# Swapping side chains on a nanobody against ATP synthase epsilon chain

The target is the ATP synthase epsilon chain from the Patescibacteria group.

Target sequence: MSNKLSLDVISQEQQLLSQEVDMVLVPSMTGQIGILPGHISLFASLEAGELILTSGTRNEVFAITGGFLDVNQNQVTVLADSAIRAEDIDINKVEEAKKRAQEAMKDKSSEKDFKLAEADLRKAILELKVAKRRRHSTLAF

Starting nanobody, numbered sequentially rather than by an antibody scheme: QVQLQESGGGLVQAGGSLRLSCAVSGITFSESSMYWYRQAPGKQRELVAIILRLGITSYADSAKGRFTISRDNTKNTVYLQMDNLKPEDTAVYYCNARYEGQHYWGQGTQVTVSS

Structure prediction before any mutation:
């Protein structure tokens, strides 16, 4: 029996990562769920938040906007609606996206358009929070 | 011995349709996740579609609305229905099974879309 998880992280746009890890933390409706080797089979919906994986002494952090988790026999798949590595977040571009979403919410053309803009705003806020956390952790060392 | 055999490729005119099949042996297929990848000449291999063991699907942006992945666990087969094909869909298409933490690859099938 392996002491590792086999993790794939896939967004709707591409496969972001395929590697063995020690642990995966995922965002669910009830908070973060930790997956370790030997975990029982699990399928769950994911909320917007941080996906954290640990390999040795290293952590990698992704901002995800939702999706699905599938766990079976140490095989873990995260299908994210949208995902980005914390280190790849361009803060300036995300701040511009936040402003565009805020402006779009002032346009009351339809309820669907408002909800799309609200989702874009939540995504931008999450990405900024994740980027700031990564930067703070790096500078604190 | 794990084997993946793609079929259904060929030459088709733009706007046409093809259905790819991938027959899988040597694993417990119902426990696998199945992937379709493609690789055009001079380009990196890219993910097209995925179907998890419980049937949840996801698609690359280039495939959404035109391609449909499906699986038949009684035939140990995954399918890719490709509609409204474009010349940029020309590539070798590869089936991939993820089972017990390992990825297994087929030999690929050529899809050529003429304008």
């Amino acid at each position: 029996m392996s002491n590792k998880l086999s993790l794939d992280v896939i967004s709707q746009e591409q496969q972001l990562l395929s590697q063995e890890v020690d642990m995966v933390l995922v965002p669910s409706m009830t908070g973060q769920i930790g997956i370790l080797p030997g975990h029982i089979s699990l399928f769950a919906s994911l909320e917007a938040g941080e996906l954290i994986l640990t390999s040795g002494t290293r952590n990698e952090v992704f901002a995800i906007t939702g999706g699905f988790l599938d766990v079976n026999q140490n095989q873990v798949t995260v299908l994210a609606d949208s995902a980005i590595r914390a280190e790849d977040i361009d803060i300036n571009k995300v701040e511009e996206a936040k402003k565009r979403a805020q402006e779009a919410m002032k346009d009351k053309s339809s309820e669907k358009d408002f909800k799309l803009a609200e989702a874009d705003l939540r995504k931008a806020i999450l990405e900024l929070k994740v980027a700031k956390r990564r930067r703070h952790s790096t500078l604190a060392f | 011995q794990v084997q993946l055999q793609e079929s259904g490729g060929g030459l088709v005119q733009a706007g046409g349709s093809l259905r790819l099949s991938c027959a899988v042996s040597g694993i417990t297929f119902s426990e696998s996740s199945m992937y379709w990848y493609r690789q055009a000449p001079g380009k990196q291999r890219e993910l097209v579609a995925i179907i998890l063991r419980l049937g949840i699907t996801s698609y690359a942006d280039s495939a959404k609305g035109r391609f449909t992945i499906s699986r038949d666990n009684t035939k140990n087969t995954v399918y890719l229905q490709m509609d409204n094909l474009k010349p940029e869909d020309t590539a070798v298409y590869y089936c991939n099974a993820r089972y017990e933490g390992q990825h297994y690859w087929g030999q690929g099938t050529q899809v050529t879309v003429s304008s």

All structures and binding effects here are computed, not measured.

## Trial 1: R53->K

Predicted binding under R53->K is severely impaired. In the nanobody's CDR2 loop, R53 forms a salt bridge with target D70, lies against N72 and hydrogen bonds to the backbone of V71. With lysine, no reliable binding pose emerges. Since the positive charge survives, arginine's broad, flat set of hydrogen bond donors is probably what matters.

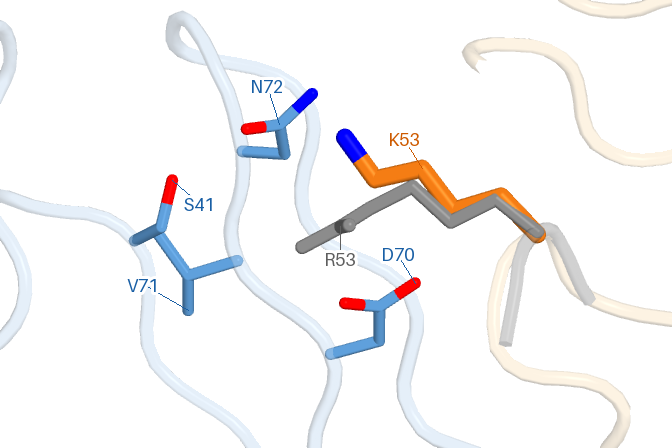
R53->K overlaid on the earlier pose, with the old side chain gray, the new one orange and target S41, D70, V71 and N72 blue. These views use one predicted model apiece and draw its polar contacts as dashes; some don't hold up in repeat predictions, and the text doesn't count them.

## Trial 2: L52->N and I56->F

The predicted outcome of L52->N with I56->F is a loss of binding. In CDR2, L52 rests on target T77 and L79, and I56 on target F43 and F68. The variant cannot be placed with confidence. Polar asparagine may suit this greasy patch poorly, or phenylalanine may crowd it.

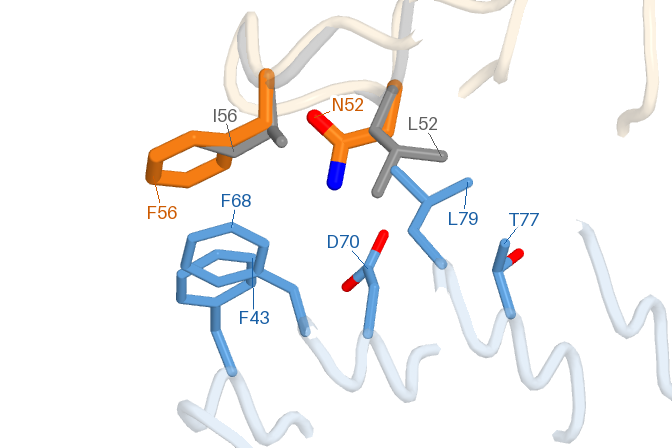
L52->N and I56->F overlaid on the earlier pose, near target F43, F68, T77 and L79.

## Trial 3: I50->V and E100->R

With I50->V and E100->R, affinity is expected to increase. Binder position 50 still touches target I10, and position 100, in CDR3, keeps its backbone hydrogen bond to target Q75. These unchanged contacts do not explain the gain. Both swaps enter the working design, the best sequence so far.

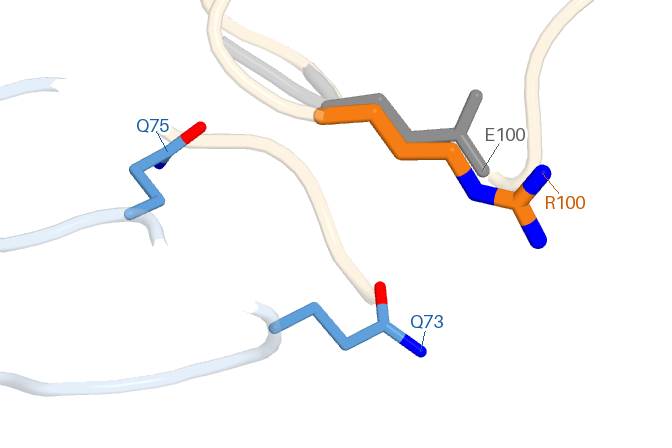
E100->R beside target Q73 and Q75.

## Trial 4: H103->R

Relative to the working design, H103->R improves modelled binding. This CDR3 histidine only grazes target D8 and S18, whereas the longer, positive arginine forms a salt bridge with D8, the likely source of the gain. Nearby, binder R98 trades hydrogen bonds to target S6 and V76 for one to S18, and binder R100 settles against target Q73. The swap stays.

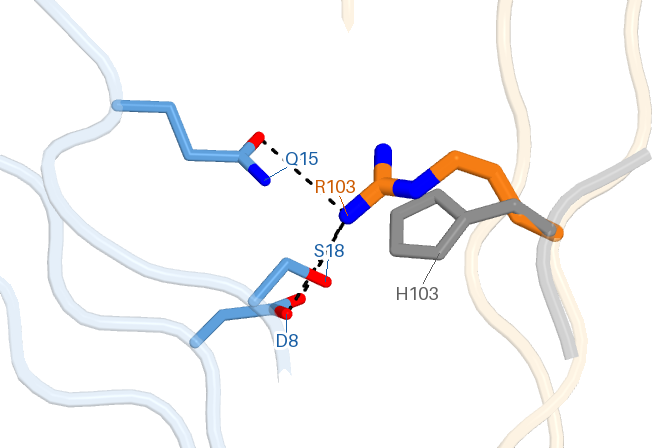
H103->R beside target D8, Q15 and S18.

## Trial 5: Y59->Q and R103->N

Computed binding is impaired under Y59->Q and R103->N. Binder position 59 hardly meets target Q12 with either residue. At 103, short, neutral asparagine gives up the salt bridge to target D8 and finds no lasting contact, making it the likelier cause.

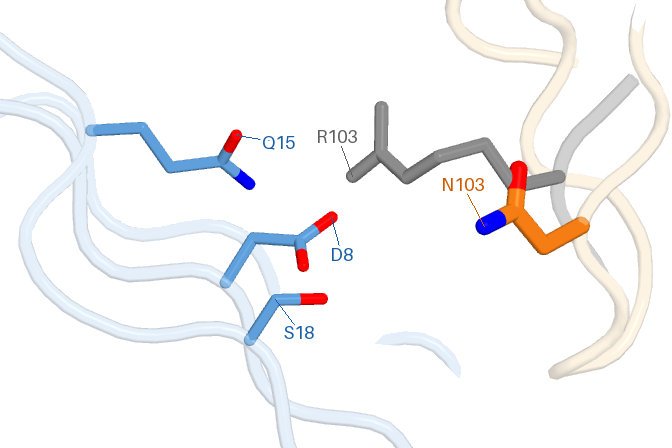
R103->N with target D8, Q15 and S18.

## Trial 6: V50->L and R98->M

The result of V50->L with R98->M is a large predicted loss of binding. In the working design, V50 just brushes target L79, while R98 in CDR3 pairs with target D8, hydrogen bonds to S18 and leans on Q75. The variant has no convincing pose. Methionine cannot replace those polar contacts, which points to position 98, though leucine may contribute.

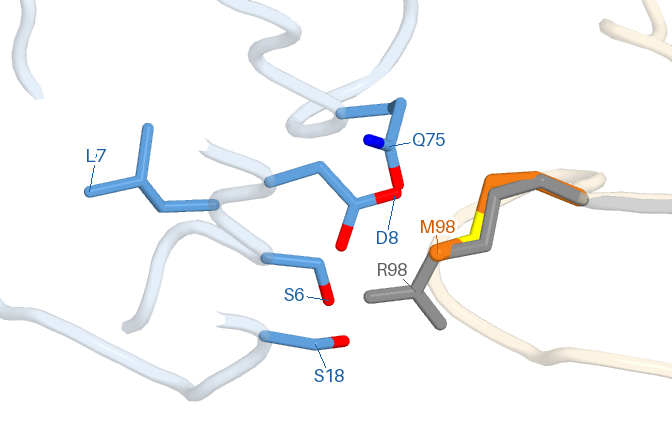
R98->M among target S6, D8, S18 and Q75.

## Trial 7: L52->P and G101->N

After L52->P and G101->N, affinity is expected to fall sharply. Binder L52 covers target T77 and L79, and the backbone of binder G101 bonds to target Q75. No dependable complex emerges after the swaps. Either could distort its loop, since proline restricts the backbone and glycine allows shapes that other residues resist.

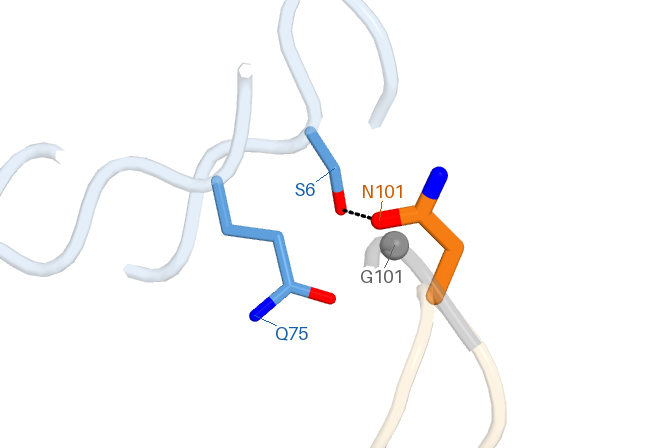
G101->N near target S6 and Q75.

## Trial 8: I56->T and Y59->L

What I56->T and Y59->L do to predicted binding is improve it. Threonine, branched like isoleucine, still sits against target F43 and F68, and binder position 59 still only skims target Q12.

The gain may come from small shifts elsewhere. Binder L47 now meets target I10, binder D61 makes a backbone-to-backbone hydrogen bond with target Q12, and binder R98 exchanges its bond to target S18 for one to the S6 backbone. Both swaps carry forward.

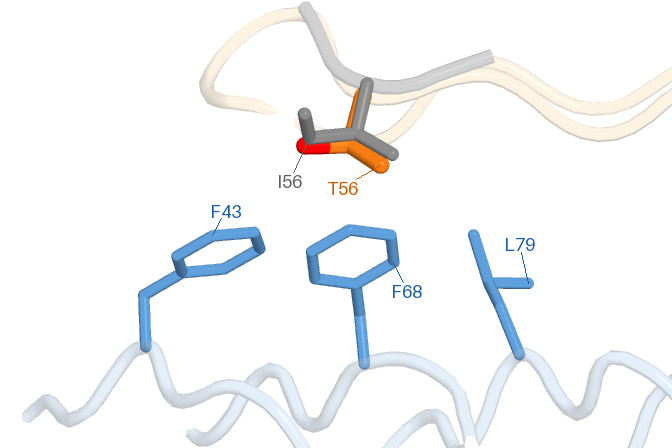
I56->T beside target F43, F68 and L79.

## Trial 9: R100->N

Modelled binding is weakened under R100->N. Binder R100 lies along target Q73 and bonds to Q75 through its backbone, while asparagine scarcely reaches either. A long side chain may help seat this part of CDR3, as the original glutamate also held the backbone bond. A new contact between binder D61 and target E13 does not make up the difference.

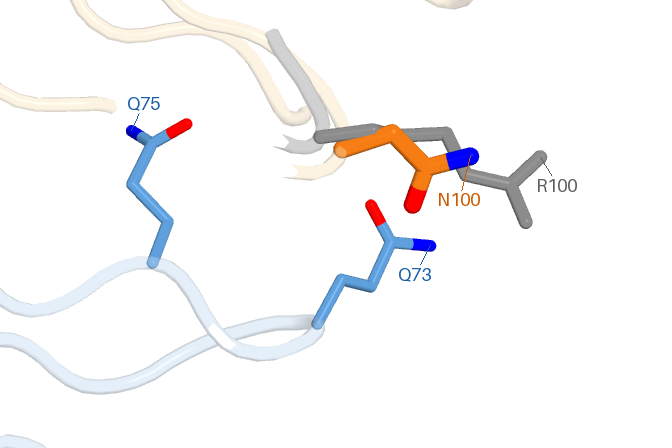
R100->N beside target Q73 and Q75.

## Trial 10: S33->R and S58->N

The computed outcome of S33->R with S58->N is a steep loss of binding. S33, in CDR1, lightly touches target D70 and Q75, and binder S58 rests on target L79. The variant finds no trustworthy pose. Although D70 offers an opposite charge, arginine may be too bulky here, or asparagine may fit badly against L79.

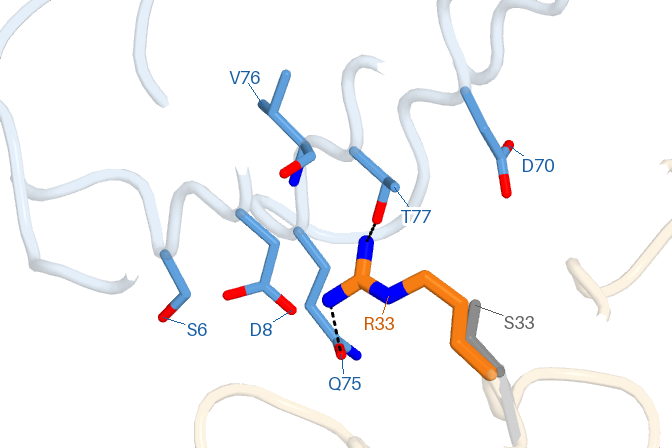
S33->R among target D8, D70, Q75 and T77.

## Trial 11: E31->L, S33->T and Y99->F

With E31->L, S33->T and Y99->F, affinity is predicted to rise. Binder position 31 remains at the fringe of target N72 and Q73, and position 99 keeps its backbone bond to target Q75. Binder T33 gains a hydrogen bond to Q75, and binder D61 comes against target E13. The new bond is a plausible cause, but its effect is not isolated. All three swaps join the working design.

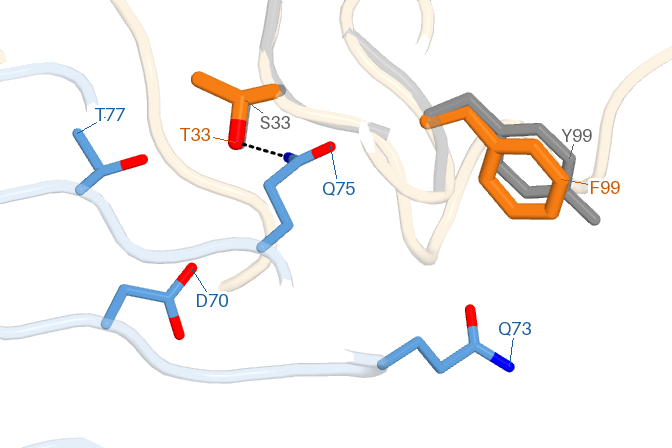
S33->T and Y99->F with target D70, Q73, Q75 and T77.

## Trial 12: Y35->V, L52->M and F99->M

Compared with the working design, Y35->V, L52->M and F99->M greatly reduce predicted binding. Beforehand, binder Y35 bonds to target D8 and covers I10, L52 rests on target T77 and L79, and the F99 backbone holds target Q75.

The variant docks differently: M52 lies against target E118, L121 and R122, V35 grazes target F114, and M99 has no stable partner. Losing tyrosine's ring and hydroxyl may undermine the original site, though the other swaps could too.

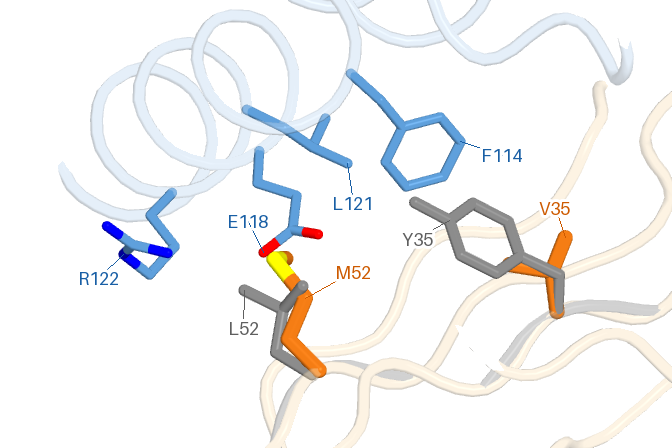
L52->M and Y35->V near target F114, E118, L121 and R122, with the old binder overlaid on the variant's pose.

## Trial 13: L54->Q and R103->L

Predicted binding is badly impaired under L54->Q and R103->L. Binder position 54 still touches target F43, though with a more polar side chain. Leucine at 103 loses both the salt bridge to target D8 and a hydrogen bond to S18, which binder R98 picks up.

The framework also loses the bond from Y37 to target Q15 and the backbone bond from D61 to target Q12. Moving D61 away from the like-charged target E13 apparently cannot compensate.

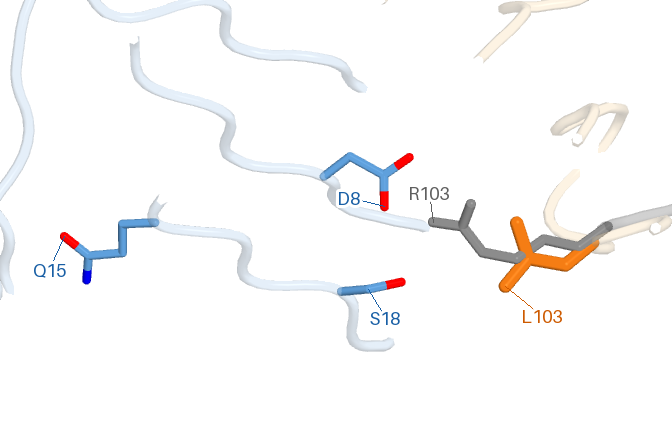
R103->L beside target D8, Q15 and S18.

## Trial 14: Y35->M, R53->F and R98->D

The modelled result of Y35->M, R53->F and R98->D is a major loss of binding. The swaps remove the groups that link binder Y35 and R98 to target D8, and binder R53 to target D70. No credible pose remains. Aspartate at 98 may also repel D8, but the individual effects cannot be separated.

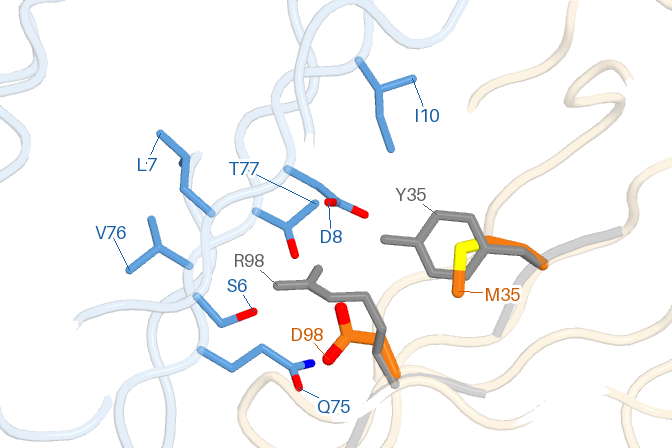
R98->D and Y35->M overlaid on the earlier pose, near target S6, D8, I10 and T77.

## Trial 15: T33->R, L52->F and L54->K

Given T33->R, L52->F and L54->K, affinity is expected to drop steeply. In the working design, T33 bonds to target Q75, while L52 and L54 cover target T77, L79 and F43. The variant's placement is uncertain. Extra bulk at 33 and 52 could crowd the interface, and lysine brings a charge to a nonpolar contact.

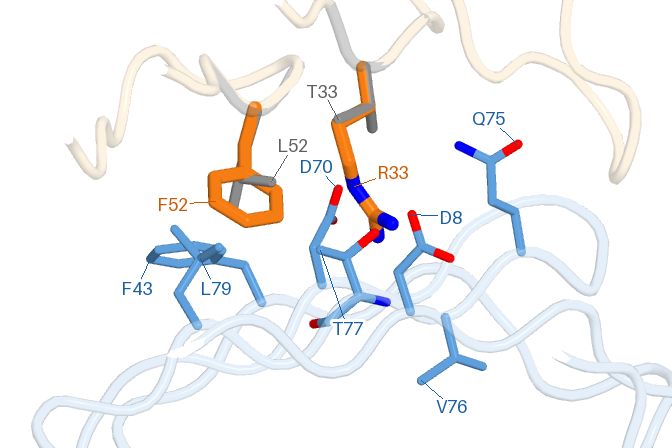
L52->F and T33->R overlaid on the earlier pose, near target F43, Q75, T77 and L79.

## Trial 16: R53->N

The R53->N variant reduces computed binding. Asparagine only brushes target D70 and N72, losing arginine's salt bridge to D70 and its bond to the target V71 backbone. The contacts do not explain why this costs less than lysine does in the starting design, but both swaps favor arginine.

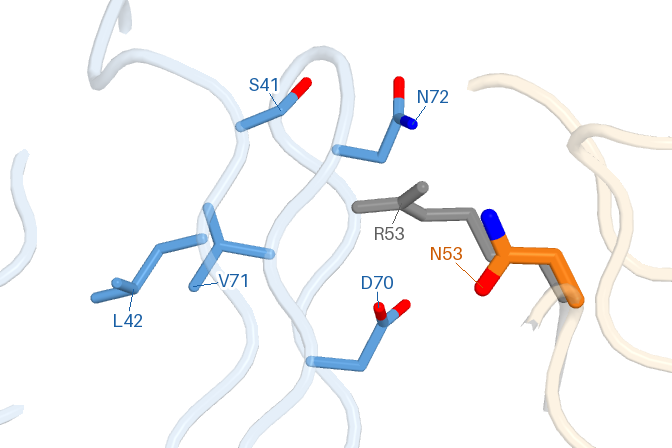
R53->N with target D70, V71 and N72.

## Trial 17: R98->H and R103->S

Predicted binding suffers heavily under R98->H and R103->S. Both binder arginines form salt bridges with target D8. R98 also bonds to target S6, Q75, V76 and T77, and R103 to target S18. The variant yields no reliable pose, probably because shorter, largely neutral side chains cannot sustain this network.

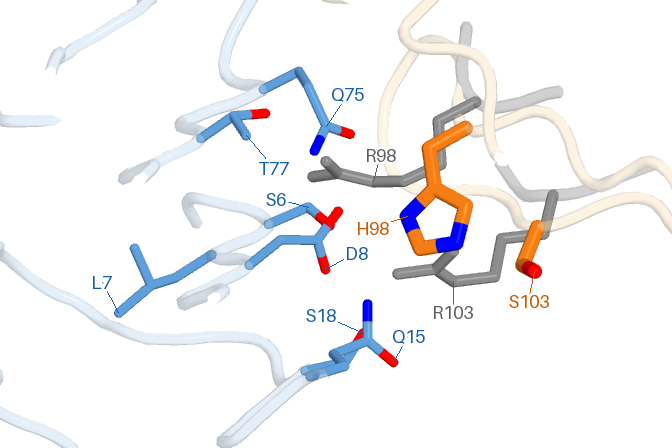
R98->H and R103->S among target S6, D8, S18, Q75 and T77.

## The final design

The best design is the one from trial 11, with far better predicted binding than the start and a confidently modelled interface. It carries E31->L, S33->T, I50->V, I56->T, Y59->L, Y99->F, E100->R and H103->R.

Final sequence: QVQLQESGGGLVQAGGSLRLSCAVSGITFSLSTMYWYRQAPGKQRELVAVILRLGTTSLADSAKGRFTISRDNTKNTVYLQMDNLKPEDTAVYYCNARFRGQRYWGQGTQVTVSS

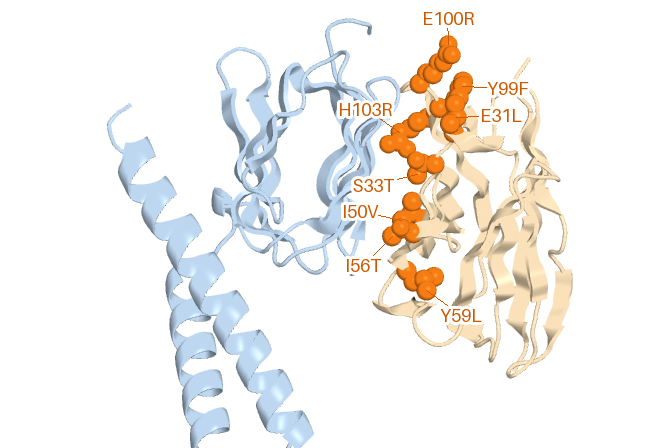
The final complex, with the target pale blue, the binder pale orange and side chains that differ from the start as orange spheres.

## What this target wants from a binder

The predictions favor arginines facing the aspartates on the target's strands: binder R53 for D70, and binder R98 and R103 for D8. Single swaps support arginine at 53 and 103, and also at 100, beside target Q73. The case for R98 rests on its contacts and on combined swaps.

For the nonpolar surface, the models favor moderately sized binder side chains: V50 on target I10, L52 on T77 and L79, and L54 and T56 on the patch formed by F43 and F68. Binder Y35 supplies a ring for target I10 and a hydroxyl for D8. Target Q75 takes hydrogen bonds from the CDR3 backbone and from a small polar residue, binder T33.

The predictions argue against shortening or neutralizing the arginines. More tentatively, because these swaps come in groups, they also disfavor bulk at binder position 33, polar residues at 54, and replacing Y35, L52 or G101.